User: The target is a BolA family transcriptional regulator from Enterobacterales.

Target sequence: MKNSEIQKLLMTSLPLDKVYVDSDDNHHFKIVAIGEIFNKLNYVQKQQLIYQPLAKYISDQTIHAVSIKTYTPKEWSYNKKLM

Starting antibody Fv, with heavy (HC) and light (LC) chains each numbered sequentially: VH: QVQLQQSGPELVRPGVSVKISCKGSGYNITSYSMHWVKQSHAESLEWIGVINPRSGLTNYNQKFKDKATMTVDISSSTAYLELARLTSEDSAIYYCARMNPYLWTFDYWGQGTLVTVSS VL: DIVMTQTPKFLLVSAGDKVTITCKASQSIMYYLTWYQQKPGQSPKLLIYYFNNRYTGVPDRFTGSGYGTDFTFTISTVQAEDLAVYFCQQSFDATWTFGGGTKVEIK

Reply: All structures and binding changes here come from computational prediction rather than measurement.

User: True or false: the candidate with HC leucine 57 to serine and LC tyrosine 50 to serine binds less tightly than the starting design.

Reply: False; predicted binding is roughly equal. In CDR-H2, HC Ser57 trades leucine's contact with target Met11 for a hydrogen bond to Thr12, while CDR-L2 loses its hydrogen bond to target Gln52. These changes may offset each other. The starting design remains the reference.

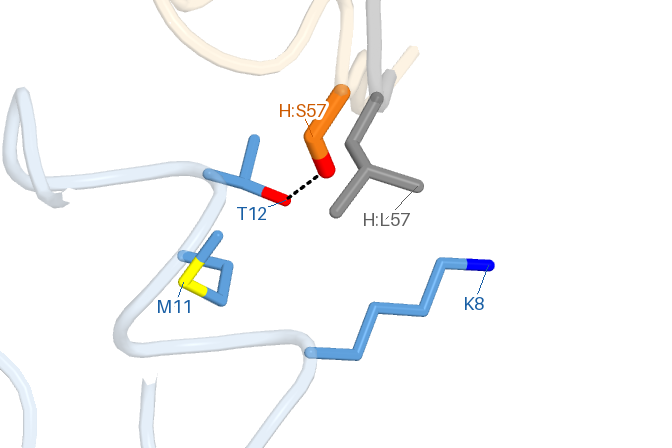
HC leucine 57 to serine near target Lys8, Met11 and Thr12, with the old side chain gray, the new orange and the target blue. Each close-up shows one of several predicted models, with close polar atoms joined by dashes; only those that persist from model to model count as bonds in the text.

User: After HC serine 33 to tryptophan, does the antibody bind more or less avidly?

Reply: Far less avidly, the prediction suggests. This CDR-H1 serine only grazes target Thr12 and Ser13, and tryptophan yields no reliable binding arrangement, probably because it is too bulky.

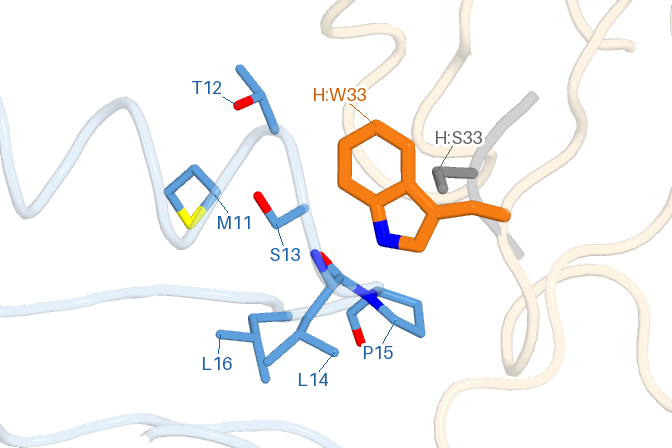
HC serine 33 to tryptophan beside target Met11 through Leu16.

User: Can you tell me whether HC tyrosine 102 to glutamate, with LC aspartate 93 to isoleucine, damages the interface?

Reply: Yes, predicted binding suffers badly, and no dependable complex emerges. HC Tyr102 in CDR-H3 lies against target Ile37, Leu41 and Leu49, an oily patch ill suited to a charge. LC Asp93 in CDR-L3 meets target Lys56. Either replacement could be responsible.

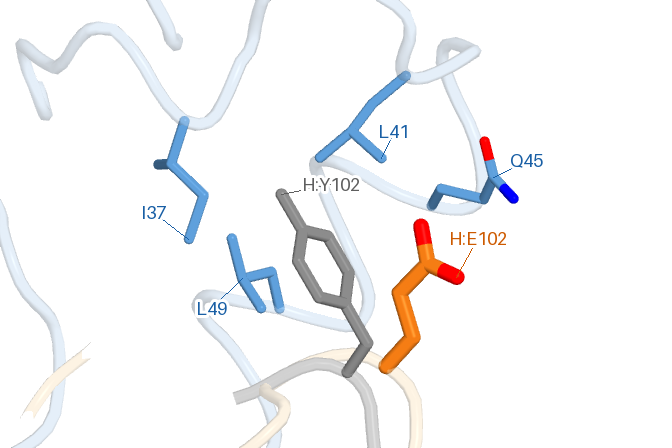
HC tyrosine 102 to glutamate near target Ile37, Leu41 and Leu49.

User: True or false: LC phenylalanine 92 to threonine weakens binding.

Reply: True, it is predicted to bind less tightly. The CDR-L3 ring covers target Ala55, Lys56 and Ser59, whereas threonine keeps only Lys56. New contacts elsewhere apparently cannot repay the lost coverage.

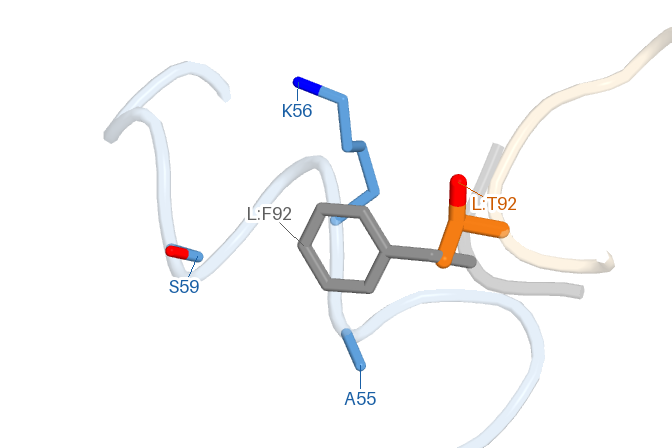
LC phenylalanine 92 to threonine near target Ala55, Lys56 and Ser59.

User: Is binding more or less avid after HC proline 101 to phenylalanine?

Reply: Less avid, as modelled. Phenylalanine keeps proline's contact with target Ile37 and backbone hydrogen bond to Gln52, and adds Leu14 and Pro15. Those contacts don't explain the decline; perhaps proline's rigidity helps shape CDR-H3.

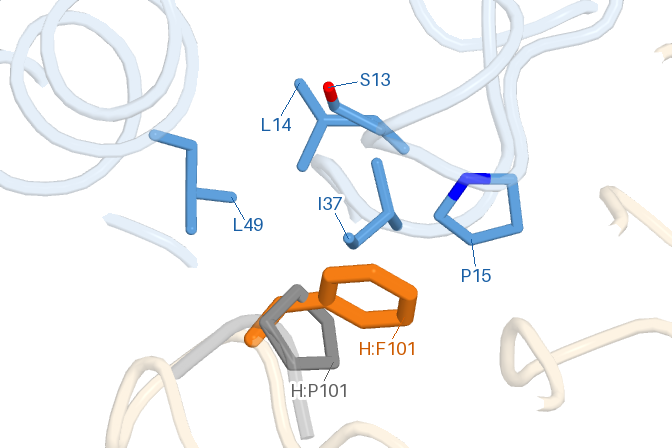
HC proline 101 to phenylalanine near target Leu14, Pro15 and Ile37.

User: Does HC arginine 54 to valine, with HC tyrosine 102 to tryptophan, damage the interface?

Reply: Yes, computed binding falls sharply. Valine in CDR-H2 cannot keep arginine's salt bridge to target Asp17. The antibody shifts, HC Trp102 exchanges target Ile37 for Gln45, and HC Pro101 loses its hydrogen bond to target Gln52. Neither replacement can be singled out.

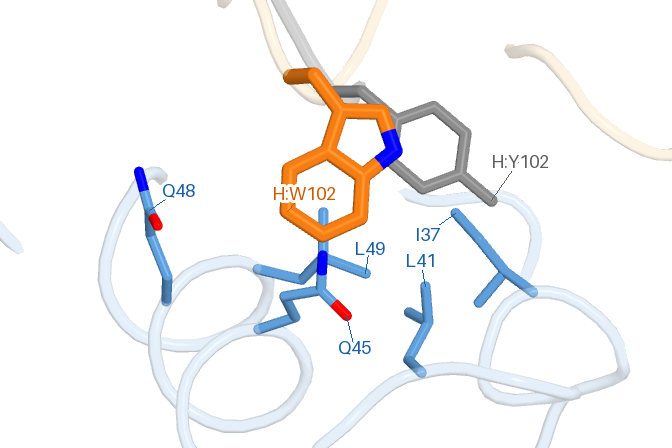
HC tyrosine 102 to tryptophan near target Ile37, Leu41, Gln45 and Leu49.

User: True or false: HC tyrosine 102 to phenylalanine binds less tightly than the reference.

Reply: False; it is predicted to bind more tightly. The hydrogen bond to target Ile37's backbone disappears, but the ring still nestles against Ile37, Leu41 and Leu49. This nonpolar patch seemingly prefers a ring without the hydroxyl. The candidate becomes the reference.

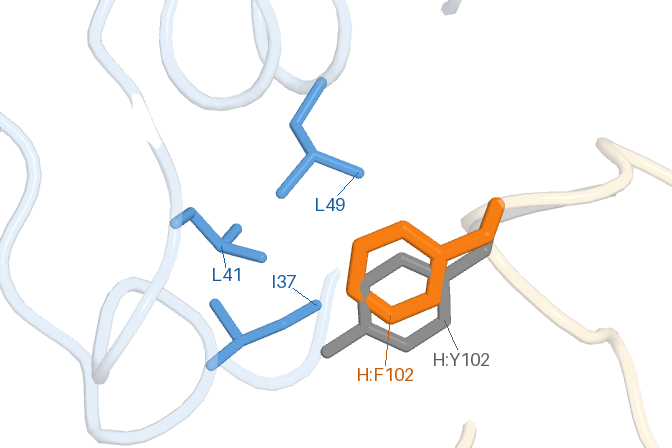
HC tyrosine 102 to phenylalanine against target Ile37, Leu41 and Leu49.

User: After LC aspartate 93 to tyrosine, is binding more or less avid?

Reply: Much less avid in the prediction, with no trustworthy placement on the target. In the reference, this aspartate forms a salt bridge with target Lys56. Tyrosine removes the charge and adds bulk, and either could hurt.

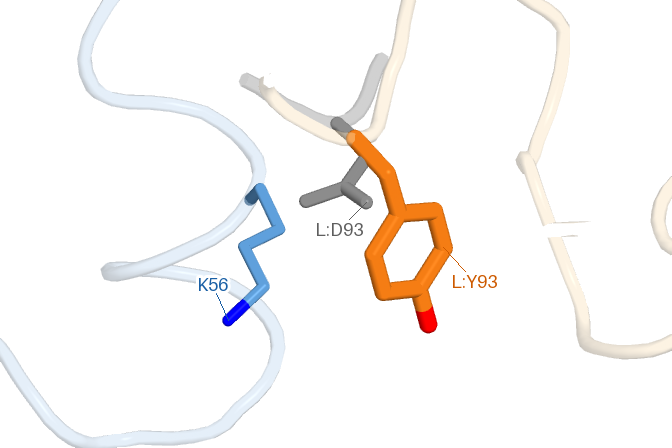
LC aspartate 93 to tyrosine near target Lys56.

User: Would HC threonine 58 to serine, with HC phenylalanine 102 to serine, harm the interface?

Reply: Yes, binding is expected to suffer. HC position 58 in CDR-H2 skims target Lys8 and Thr12 either way. HC Ser102 gives up target Ile37 and Leu41 and scarcely reaches Leu49, making the vacated patch the likelier cause.

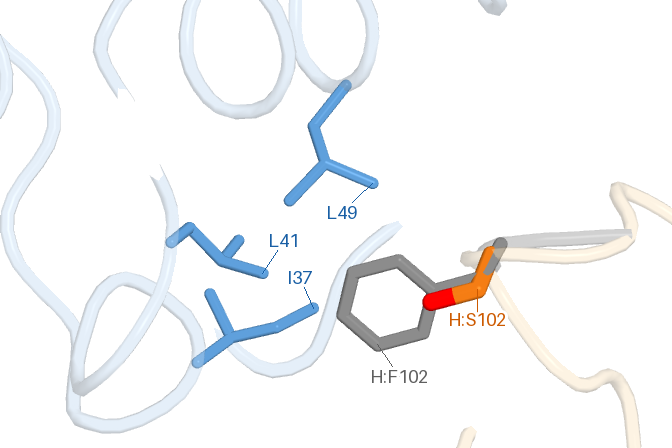
HC phenylalanine 102 to serine near target Ile37, Leu41 and Leu49.

User: True or false: HC serine 33 to asparagine, with LC methionine 30 to glutamine, loosens binding.

Reply: False; modelled binding tightens. Where serine made glancing contact, HC Asn33 hydrogen-bonds to the backbone of target Met11, Thr12 and Leu14 and touches Pro15. HC Asn52 also gains a bond to target Leu16's backbone. LC Gln30 in CDR-L1, previously without steady contact, brushes target Ala55 and Ser59. An amide suits exposed backbone, so asparagine plausibly matters more, though it isn't isolated. Both enter the reference.

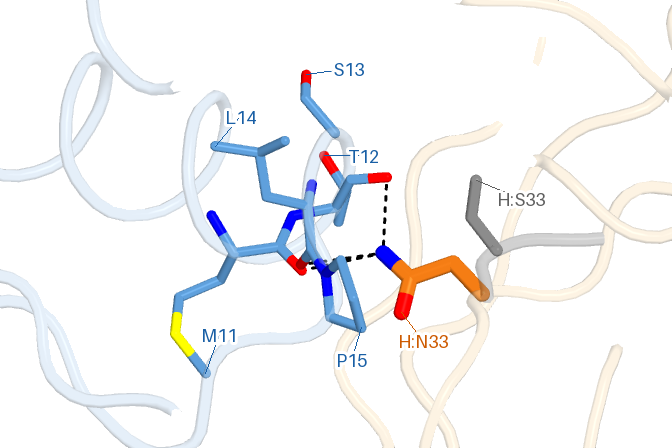
HC serine 33 to asparagine beside target Met11 through Pro15.

User: With HC methionine 99 to leucine and LC tyrosine 31 to asparagine, is binding more or less avid?

Reply: Apparently neither; predicted binding looks unchanged. Both CDR-H3 side chains just graze target Ser13, and neither CDR-L1 residue makes lasting contact. LC Tyr32 gains a hydrogen bond to target Gln52's backbone without evident benefit. The reference stays.

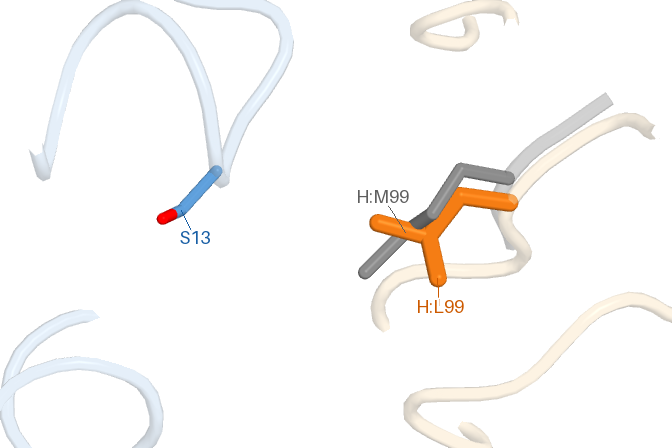
HC methionine 99 to leucine near target Ser13.

User: Can you tell me whether HC threonine 105 to serine, with LC alanine 94 to glycine, damages the interface?

Reply: No, it is predicted to benefit binding. HC position 105 stays clear of the target, and LC Gly94 keeps a faint touch on target Leu9 while losing Tyr57. Elsewhere, HC Asn52, Asn59 and Trp104 gain contact with target Met11, Lys8 and Leu14, respectively. Smaller residues in CDR-H3 and CDR-L3 may let the loops settle closer. The pair joins the reference.

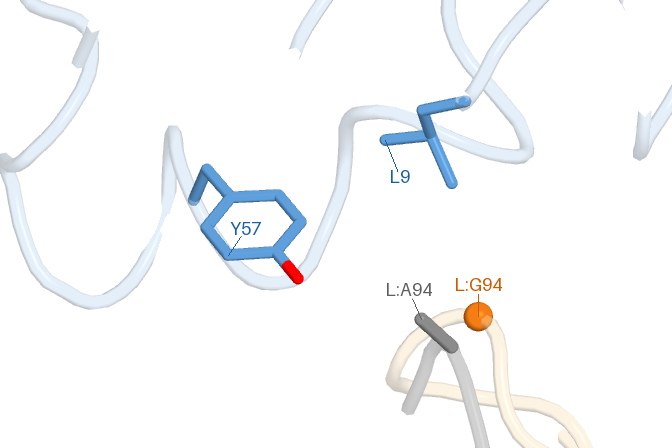
LC alanine 94 to glycine near target Leu9 and Tyr57.

User: True or false: HC asparagine 33 to histidine, with HC tryptophan 104 to arginine, binds less tightly.

Reply: True, far less tightly by prediction. HC Trp104 in CDR-H3 rests against target Ser13, Leu14, Gln52 and Pro53, while arginine hardly reaches Ser13 and Pro53. Histidine keeps the backbone bonds to target Thr12 and Leu14 but loses Met11. Losing the broad ring may cost most, though both could contribute.

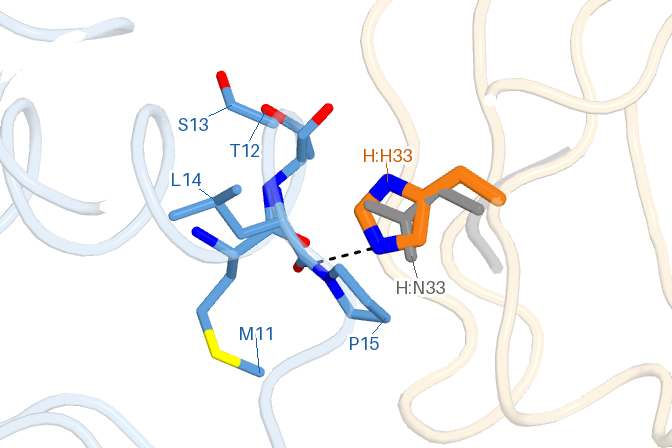
HC asparagine 33 to histidine beside target Met11 through Pro15.

User: After HC phenylalanine 102 to methionine and LC glutamine 30 to tryptophan, is binding more or less avid?

Reply: Less avid, as computed. Methionine holds target Leu41 and Leu49 but misses Ile37, suggesting a flexible chain fills this patch less well than a ring. Tryptophan sits more firmly on target Ala55 and Ser59, yet LC Tyr50 loses its packing against target Gln52, so the cause is uncertain.

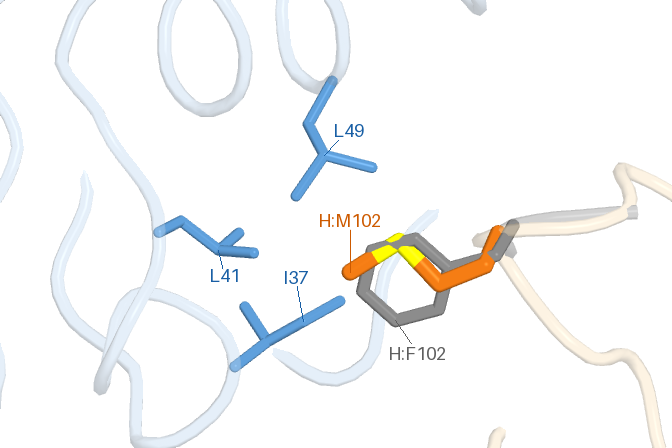
HC phenylalanine 102 to methionine near target Ile37, Leu41 and Leu49.

User: Does HC serine 31 to asparagine, with HC phenylalanine 102 to tryptophan, hurt the interface?

Reply: No, predicted binding holds, and the reference stays. HC position 31 in CDR-H1 still just brushes target Pro15. Tryptophan retains target Ile37, Leu41 and Leu49, while HC Arg54 adds contacts with target Pro15, Leu16 and Glu36. This hints that tryptophan's earlier setback owed more to losing that arginine, although the backgrounds differ.

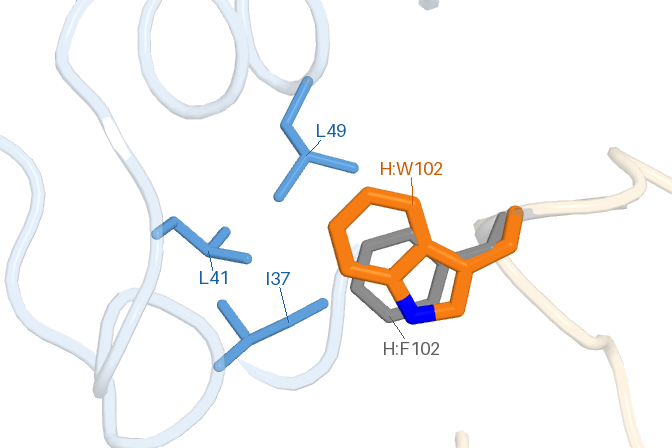
HC phenylalanine 102 to tryptophan against target Ile37, Leu41 and Leu49.

User: True or false: HC tyrosine 32 to aspartate, with HC serine 55 to threonine, weakens binding.

Reply: True, modelled binding is weaker. HC position 32 in CDR-H1 stays marginal to target Pro15. Threonine in CDR-H2 presses closer to target Met11 and reaches Asp17, but HC Asn52, Pro101 and Trp104 lose contact with target Met11, Pro15 and Leu14, respectively. Either replacement might unsettle the loops.

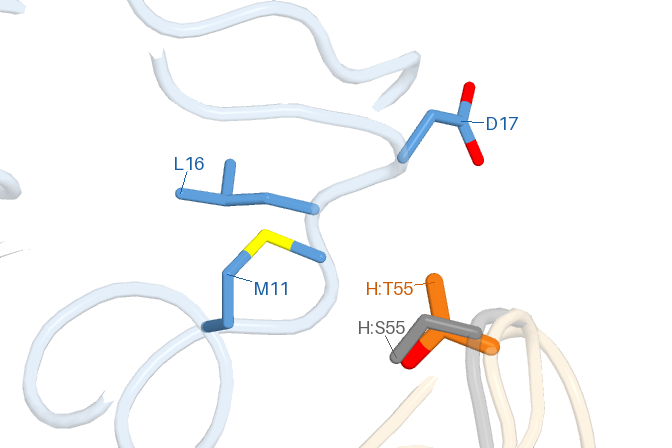
HC serine 55 to threonine near target Met11, Leu16 and Asp17.

User: Which design comes out best?

Reply: The one combining HC serine 33 to asparagine, tyrosine 102 to phenylalanine and threonine 105 to serine with LC methionine 30 to glutamine and alanine 94 to glycine. It is predicted to bind far better than the start.

Final sequence: VH: QVQLQQSGPELVRPGVSVKISCKGSGYNITSYNMHWVKQSHAESLEWIGVINPRSGLTNYNQKFKDKATMTVDISSSTAYLELARLTSEDSAIYYCARMNPFLWSFDYWGQGTLVTVSS VL: DIVMTQTPKFLLVSAGDKVTITCKASQSIQYYLTWYQQKPGQSPKLLIYYFNNRYTGVPDRFTGSGYGTDFTFTISTVQAEDLAVYFCQQSFDGTWTFGGGTKVEIK

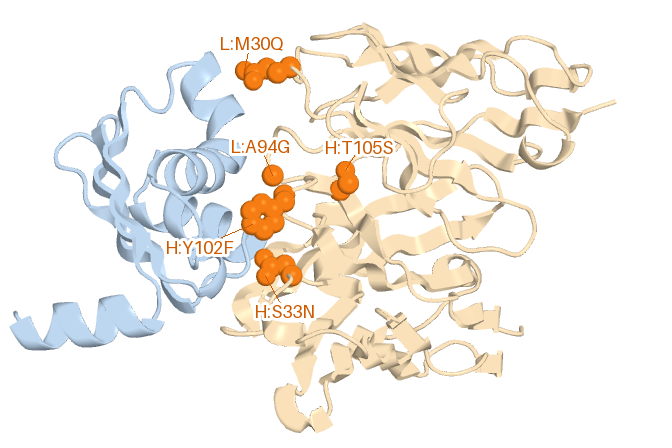
The final complex, with the target pale blue, the antibody pale orange and side chains differing from the start as orange spheres.

User: What does this target want from a binder?

Reply: The predictions favor an aromatic ring, preferably phenylalanine, at HC 102 against target Ile37, Leu41 and Leu49. Beside it they favor keeping HC Pro101 and the broad HC Trp104 over target Ser13, Leu14, Gln52 and Pro53, with LC Phe92 covering target Ala55 and Lys56.

Compact amides at HC 33 and 52 suit the target backbone from Met11 to Leu16. Complementary charges pair HC Arg54 with target Asp17 and LC Asp93 with target Lys56. Small residues at HC 105 and LC 94 are favored together.

The predictions argue against great bulk at HC 33 or 101, small or charged side chains replacing the key rings, and giving up either salt bridge.